The target, a DUF493 domain-containing protein from Anaerobiospirillum: MPLQYKFNEVLDFPCDQHLRIIVLTEDSQPQRLIDNINELMPESTDVDSIIDSKLSANGKYTSYNLRVRFQSAEQMEMLYRELPKQDFVKHLL

The starting design, an 85-residue minibinder: MSKEEKIEELKELIKTVIELYGPRTTMSIPPIYSNDEIIDRAIERLGEEIKRKYPKLALKARKVEFLMSSGEPPLIFVELEVEEV

Backbone model:
């Protein structure tokens, strides 16, 4: 039985979320990631909101843990839909 | 990209997520891989790989869907667990 939710049923907006975002290490300039997120959701994050980063064992991927402010469920849907379309972005947790 | 290539890429991504974040974690499935067959086969293939290397471990997965406001397909998240059996 598949569980189905809507973001606005499980979260109150606006809210801050800690996202873990996996990018290719060769493209892991953190400002590039920040700029792409803010293009979609203005003023939602910044470099100072990066909590940590981790390198995968083979060095191919870098994961950033960053705090992101969502104003609405529609912003969250859009981020999960659109950010992975960037070639350097591989995953959002 | 072929279906086979997507299955293998998604399998490697899931393995990387478990490596980075541990044996109990949840991940979104990037839309490019968001097809039930691709997801199921990637999980199955990773589970076989884990069992082959660590016979006492098993991979469990549960899909959770987040419905989109538009007519677009749901976002799929997978709750992952590697446990002793």
């Amino acid at each position: 039985m598949p569980l189905q939710y809507k973001f606005n049923e499980v979260l109150d907006f606006p809210c801050d979320q800690h996202l873990r975002i996996i990018v290719l290490t060769e493209d892991s300039q953190p400002q590039r990631l920040i700029d792409n997120i803010n293009e979609l959701m203005p003023e939602s994050t910044d470099v100072d909101s990066i909590i940590d980063s981790k390198l995968s064992a083979n060095g191919k991927y870098t994961s950033y843990n960053l705090r992101v402010r969502f104003q609405s469920a529609e912003q969250m849907e859009m981020l999960y839909r659109e950010l992975p379309k960037q070639d350097f972005v591989k995953h959002l947790l | 990209m072929s279906k086979e290539e997507k299955i293998e890429e998604l399998k490697e991504l899931i393995k990387t997520v478990i490596e980075l974040y541990g044996p109990r974690t949840t991940m979104s499935i990037p839309p490019i891989y968001s097809n039930d067959e691709i997801i199921d086969r990637a999980i199955e293939r990773l589970g076989e790989e884990i069992k082959r290397k660590y016979p006492k471990l098993a991979l469990k997965a549960r899909k959770v869907e987040f419905l989109m406001s538009s007519g677009e397909p749901p976002l799929i998240f997978v709750e992952l667990e590697v446990e002793e059996v």

At the start, the binder's first helix lay against a patch that included target Ile22, Ala57 and His91. Its first strand met target Leu92, its second paired with target Leu3 and Tyr5, and its third strand and a neighbouring loop covered a target helix bearing Glu77, Tyr80 and Arg81. All structures and outcomes here came from computation, and none was measured in an experiment. Every change was made in the binder, starting from the best design so far.

In round 1, when it came to Glu19 to Tyr with Met68 to Tyr, predicted binding got worse. Tyr19, in the first helix, touched target Ser56 and Ala57 but lacked the glutamate's hydrogen bond to the Ala57 backbone. In the loop, Tyr68 kept target Glu77 but lost Arg81. Either loss could have mattered, and neither change was kept.

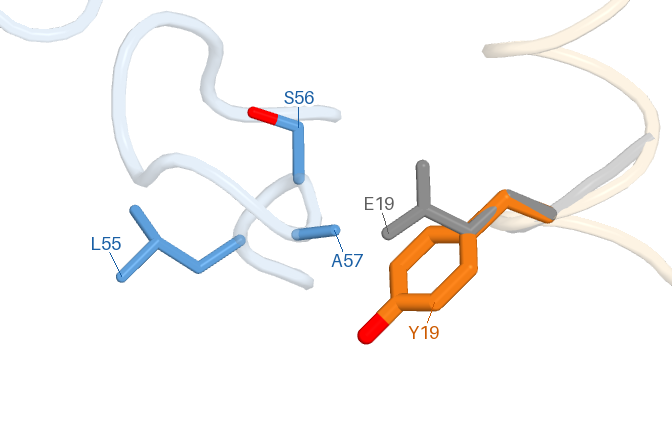
Glu19 to Tyr beside target Leu55, Ser56 and Ala57, with the old side chain gray, the new one orange and the target's residues blue. Each close-up shows one of several predicted models, with close polar atoms joined by dashes; only those that persist from model to model count as bonds in the text.

Round 2 computed Leu67 to Pro against the best design so far, and the outcome was negative for binding. Leu67, just past the second strand, had paired its backbone with target Tyr5. Proline has no amide hydrogen to donate, and it only grazed target Leu3. Binder Glu65 also lost hydrogen bonds to target Leu3 and Gln4, suggesting that the strand pairing had frayed.

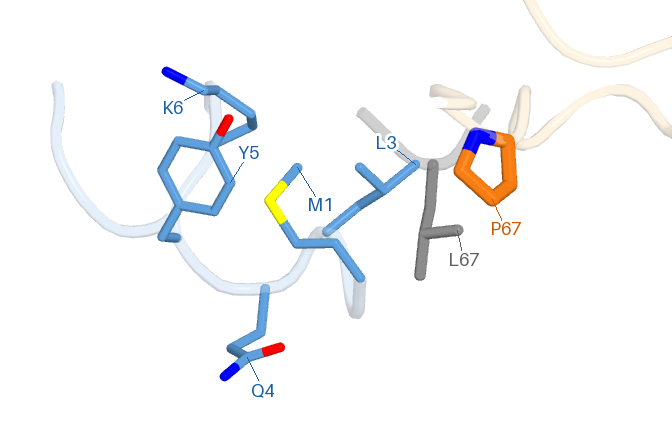
Leu67 to Pro near target Leu3, Gln4, Tyr5 and Lys6.

The round 3 sequence, containing Met27 to Lys and Phe77 to Val, was predicted to bind far more loosely. Met27 in the first strand had rested on target His91, and Phe77 in the third on target Phe7 and Tyr80. Adding a charge and shrinking a ring may both have spoiled these contacts, but the variant could not be placed reliably enough to tell.

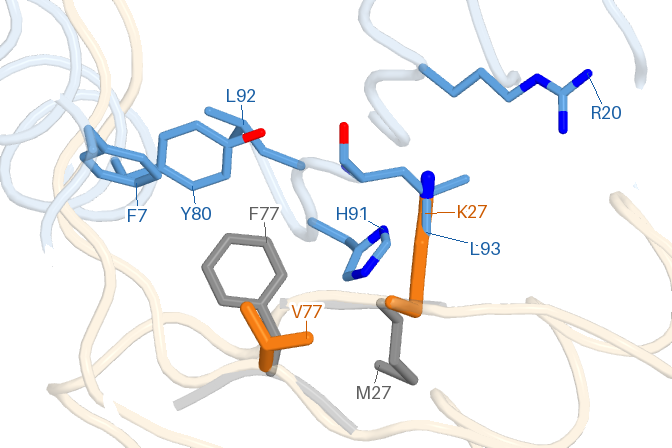
Met27 to Lys and Phe77 to Val, laid onto the earlier pose near target Phe7, Tyr80 and His91.

Against the best design so far, round 4's Phe77 to Lys likely lost on predicted binding. Lysine hydrogen-bonded to target Tyr80 and the Leu93 backbone but gave up Phe7, and binder Ser28 lost its backbone pairing with target Leu92. Polar bonds apparently could not replace a ring among aromatic neighbours.

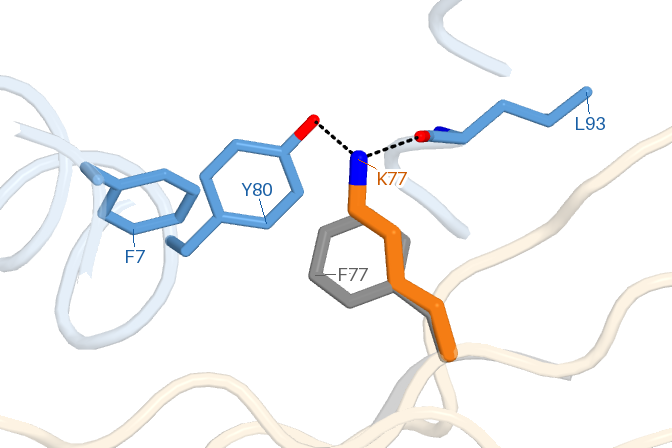
Phe77 to Lys with target Phe7, Tyr80 and Leu93.

With Glu19 to Ile in round 5, modelled binding got worse. Isoleucine's side chain cannot hydrogen-bond to the target Ala57 backbone, and it found no lasting contact of its own. Made alone, this change suggested that the glutamate's bond was useful.

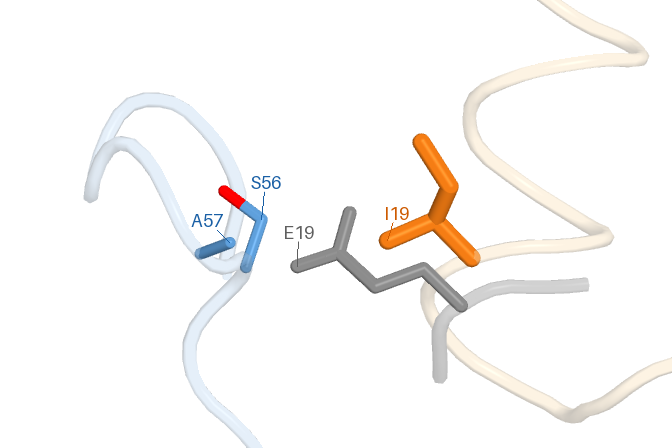
Glu19 to Ile beside target Ser56 and Ala57.

For Glu19 to Lys with Glu65 to Met, in round 6, the computed effect on binding was negative. Lys19 lost hold of target Ala57. Met65 preserved the second strand's pairing and touched target Pro2, but dropped the hydrogen bond to Gln4. The salt bridge from binder Glu72 to target Arg81 also went, so the cost could not be assigned to one position. The starting design still stood.

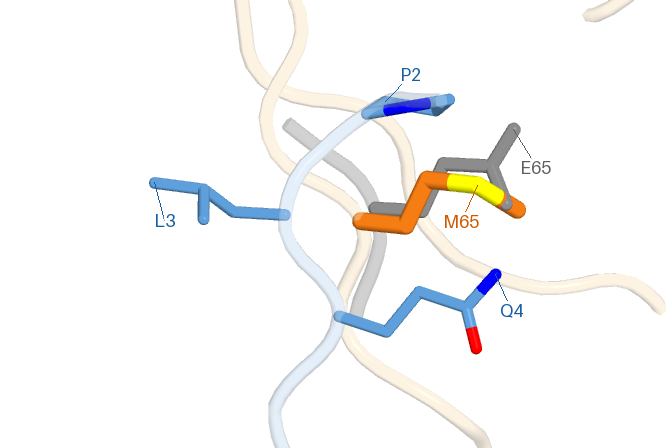
Glu65 to Met with target Pro2, Leu3 and Gln4.

In round 7, the sequence containing Glu12 to Asp and Leu67 to Pro was predicted to bind more tightly, and both changes were carried forward. The pose shifted: Pro67 lay against target Met1 and Pro2 and paired with the backbone of Leu3 instead of Tyr5. Binder Leu13 moved from target His91 to Tyr61 and Lys90, and binder Pro30 also reached that lysine. Asp12, in the first helix, merely brushed target Lys60 and Tyr61. Since the proline alone had hurt, Asp12 made the difference, perhaps by favoring the shifted pose, though its faint contacts did not show how.

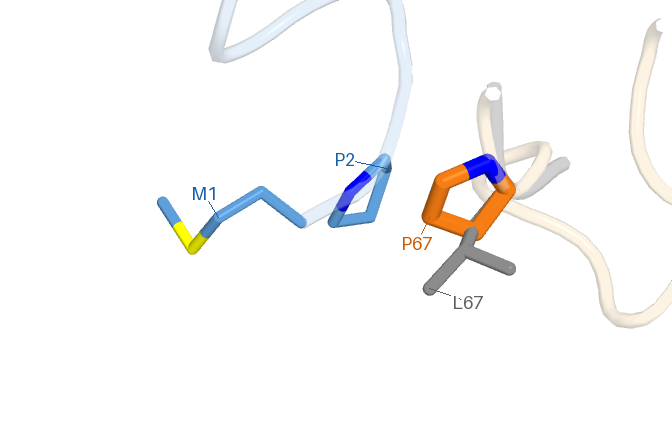
Leu67 to Pro near target Met1 and Pro2, with the earlier binder laid onto the variant's pose.

Round 8 combined Lys3 to Arg, Leu20 to Phe and Tyr54 to Ser, which likely won on predicted binding and were all kept. In the shifted pose, Leu20 of the first helix had leaned only on target Lys54. Phe20 settled among target Ile22, Lys54, Leu55, Ser56, Tyr61, Thr62 and Ser63, and its backbone hydrogen-bonded to Lys54. Binder positions 3 and 54 made no regular target contact before or after. A broad ring filling this patch was the likeliest explanation, although it was never tested alone.

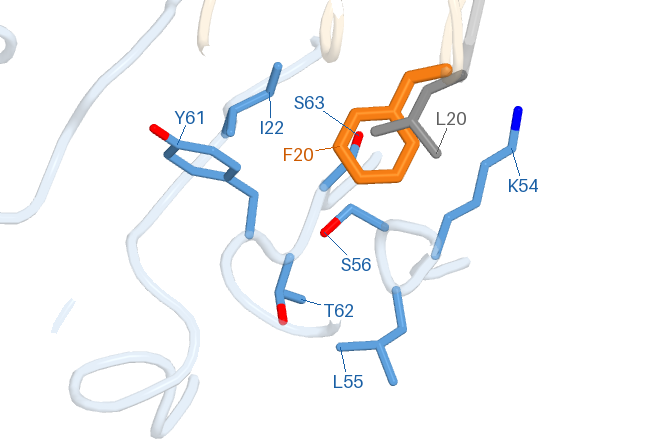
Leu20 to Phe among target Ile22, Lys54, Ser56, Tyr61 and Ser63.

When it came to round 9's Val17 to Ile and Ser28 to Ile, predicted binding stayed about where it was. Ile17, in the first helix, sat more fully against target Ile22 and His91. Ile28, in the first strand, traded serine's hydrogen bond to the target Leu92 backbone for nonpolar contact with Tyr80 and Leu93. Binder Leu13 and Pro30 lost contacts, so gains and losses may have cancelled. The pair was not kept.

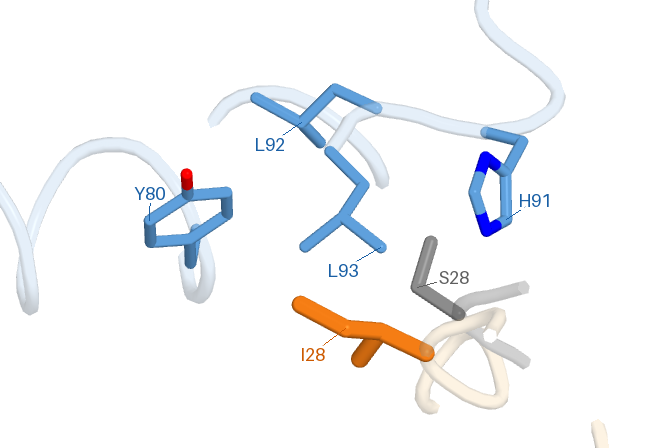
Ser28 to Ile with target Tyr80, His91, Leu92 and Leu93.

Round 10 computed Ile14 to Ala, with a positive outcome for binding, and this became the best design so far. Neither side chain at this first-helix position held a contact with the target, but binder Tyr33 gained a hydrogen bond to target Lys90. The smaller residue may have let the binder settle differently, though the contacts did not establish a cause.

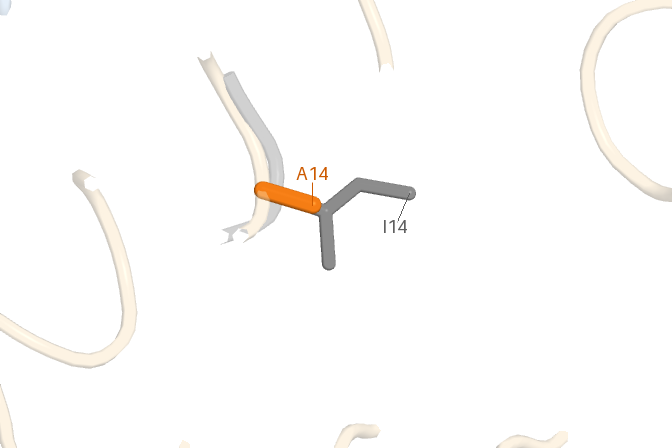
Ile14 to Ala, with no target residue close enough to be drawn.

The sequence containing Tyr21 to Phe, in round 11, was predicted to bind about as tightly as before. This first-helix ring still lay on target Arg20 and Ile22, and added His91 while losing the hydrogen bond to Ser63. The hydroxyl therefore looked dispensable, but with no clear gain the tyrosine stayed.

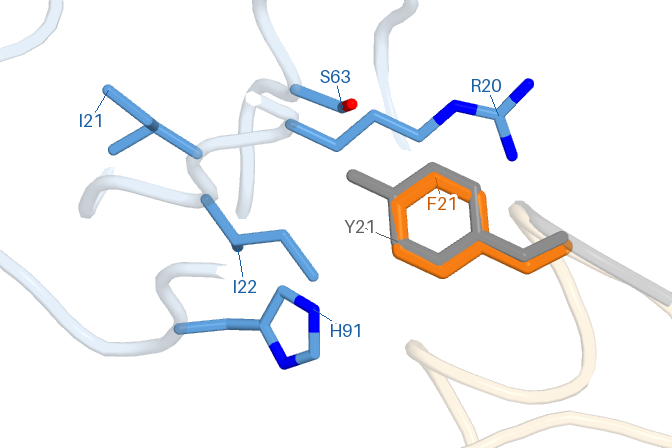
Tyr21 to Phe with target Arg20, Ile22, Ser63 and His91.

In round 12, Pro67 to Ser with Ser69 to Ala likely lost on predicted binding, and by a wide margin. Ser67 paired with target Tyr5, as the original leucine had, and the pose shifted, returning binder Leu13 from target Tyr61 to His91. Further along the loop, Ala69 kept a backbone bond to target Glu77 but lacked serine's side-chain bonds to Gln4 and Glu77. Together the changes seemed to undo much of the round 7 arrangement.

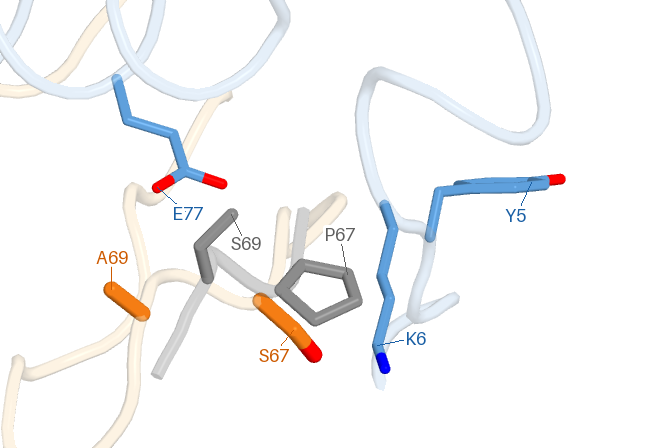
Pro67 to Ser and Ser69 to Ala near target Tyr5, Lys6 and Glu77, with the earlier binder laid onto the variant's pose.

With round 13's Leu13 to Glu, Thr16 to Arg and Phe77 to Met, modelled binding got far worse. Leu13 and Thr16 had both rested against target Tyr61, and Phe77 by then lay on target Leu93. Charges on the helix face covering that tyrosine plausibly hurt, but no trustworthy pose emerged and the changes could not be separated.

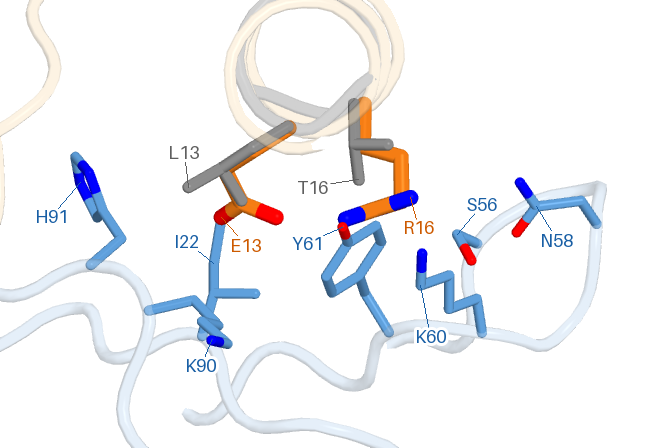
Leu13 to Glu and Thr16 to Arg, laid onto the earlier pose near target Lys60, Tyr61 and Lys90.

The computed outcome of Tyr21 to Asp, in round 14, was negative for binding. Aspartate formed a salt bridge with target Arg20 but let go of Ile22 and Ser63, and neighbouring binder Phe20 lost its bond to target Lys54 and its contact with Thr62. As phenylalanine had been tolerated here, the ring appeared to be worth more than a matching charge.

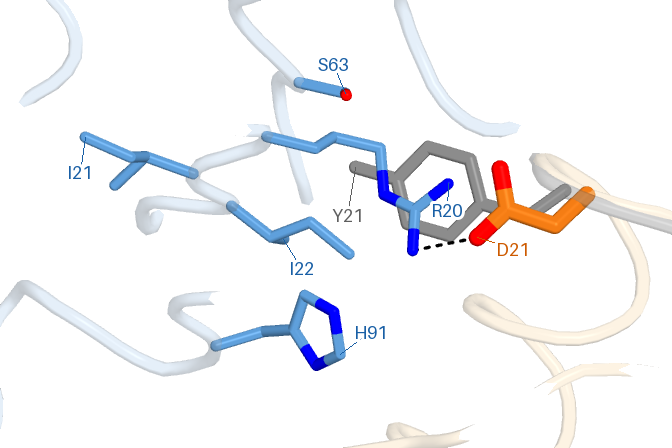
Tyr21 to Asp with target Arg20, Ile22 and Ser63.

In round 15, the sequence containing Glu9 to Leu was predicted to bind more loosely. Glu9, in the first helix, had made a salt bridge with target Lys90, whereas leucine only skimmed target Lys60 and Tyr61. Binder Tyr33 lost its bond to Lys90 too, suggesting that the glutamate helped position the lysine.

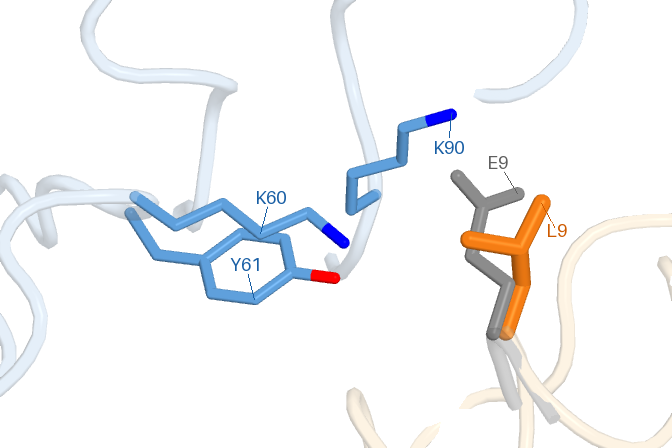
Glu9 to Leu near target Lys60, Tyr61 and Lys90.

Against the best design so far, round 16's Phe20 to Arg and Pro30 to Ala likely lost heavily on predicted binding. Arg20 bridged to target Asp52 and hydrogen-bonded to Ser63, but put a positive charge beside Lys54 and abandoned most of the ring's contacts. Binder Glu19 also came away from target Ser56 and Ala57. Ala30, in the loop after the first strand, no longer touched target Lys90. The lost ring probably mattered, though its share was not isolated.

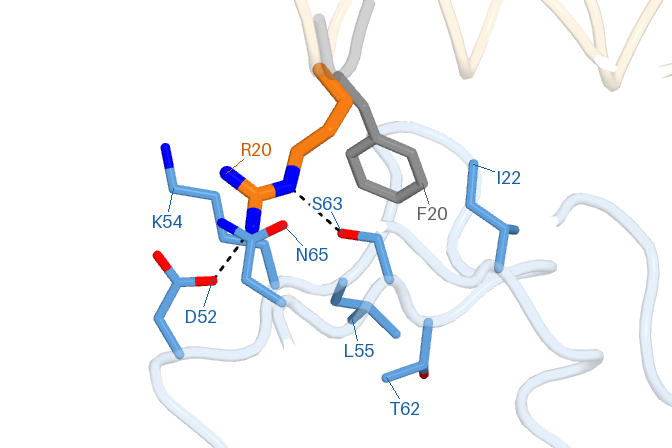
Phe20 to Arg with target Ile22, Asp52, Lys54 and Ser63.

When it came to Glu19 to Tyr, Pro30 to Ala and Pro67 to Ala in round 17, predicted binding got much worse. The replaced residues had held target Ala57, Lys90 and the Pro2–Leu3 stretch, respectively. Disturbing these separate footholds at once may have been too much, but the pose was too uncertain to interpret.

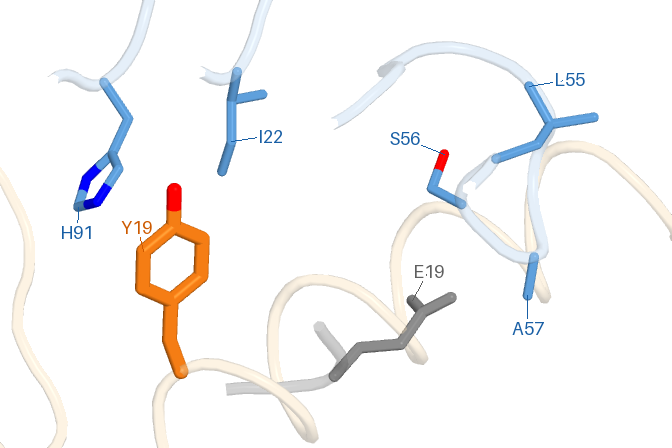
Glu19 to Tyr, laid onto the earlier pose near target Leu55, Ser56 and Ala57.

Round 18 computed Glu9 to Tyr with Ser69 to Asp, and the outcome was strongly negative for binding. Tyr9 gave up the salt bridge and scarcely reached target Lys90. Asp69 bridged to target Lys6, but lost serine's hydrogen bonds and sat near the like charges of target Glu74 and Glu77. The pose shifted, with binder Leu13 back on target His91. Both the missing bridge and the repulsion could have contributed.

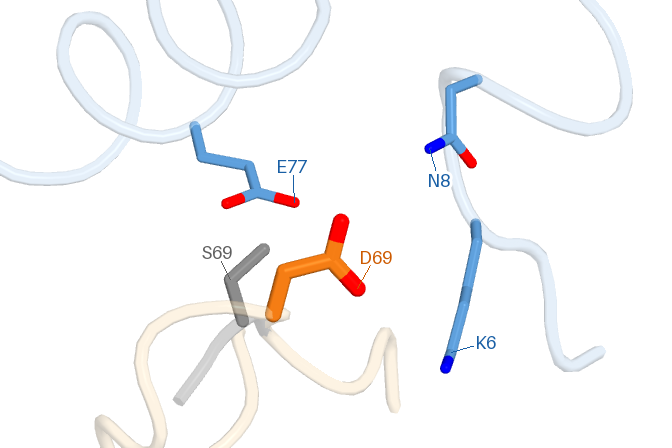
Ser69 to Asp near target Lys6, Asn8 and Glu77, with the earlier binder laid onto the variant's pose.

The round 19 sequence, containing Ser28 to Ala, was predicted to bind more loosely. Alanine kept the backbone bond to target His91 but not the side-chain bond to Leu92, and binder Pro30 and Tyr33 both lost target Lys90. Isoleucine had also lacked the hydroxyl in round 9, but offered nonpolar contact in return and came with Ile17, which may explain why it fared better.

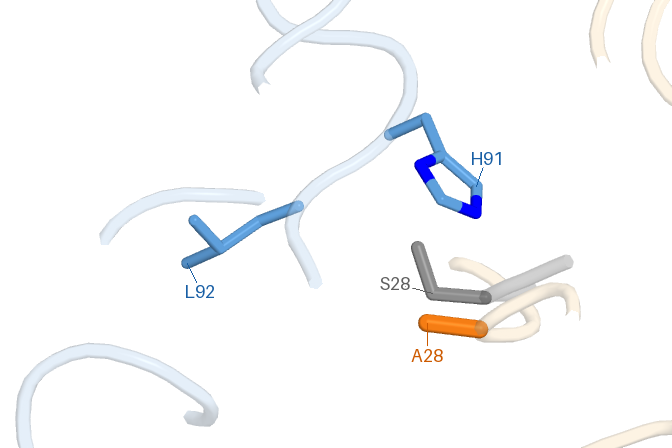
Ser28 to Ala beside target His91 and Leu92.

The best design overall came from round 10 and carried Lys3 to Arg, Glu12 to Asp, Ile14 to Ala, Leu20 to Phe, Tyr54 to Ser and Leu67 to Pro. It was predicted to bind far better than the start, with a confidently modelled interface.

Its sequence: MSREEKIEELKDLAKTVIEFYGPRTTMSIPPIYSNDEIIDRAIERLGEEIKRKSPKLALKARKVEFPMSSGEPPLIFVELEVEEV

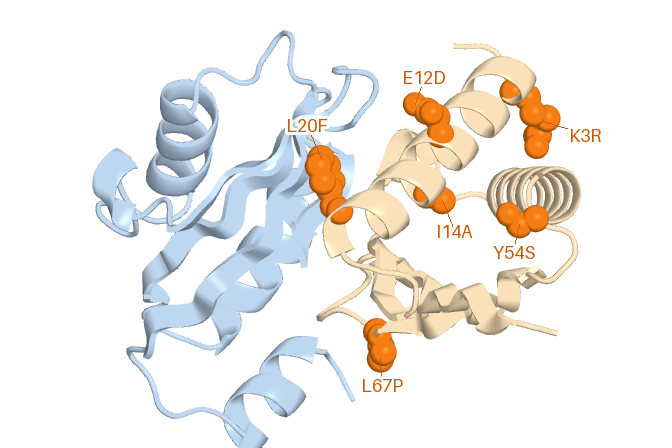
The whole final complex, with the target pale blue, the binder pale orange and the side chains that differ from the start as orange spheres.

For this target, the predictions favored a first helix with aromatic rings at binder positions 20 and 21, one spread between target Ile22, Lys54 and Tyr61 and the other, tyrosine or phenylalanine, over Arg20 and Ile22. The best design flanked these with Leu13 and Thr16 on target Tyr61. Glutamates were favored at binder position 9, for target Lys90, and 19, for the target Ala57 backbone, as was a small residue at 14, off the interface.

Beyond the helix, the predictions favored binder Ser28 bonding to target Leu92 and binder Phe77 against nonpolar surface. Binder Pro67 at the target's N-terminus was favored only once Asp12 was present, and support for binder Pro30 and Ser69 came only from combined changes. The predictions argued against removing a hydrogen bond with nothing in return, and against trading a well-seated ring for a charged side chain, even one that found a polar partner. Placing a charge beside its like, near target Lys54 or Glu77, also looked best avoided.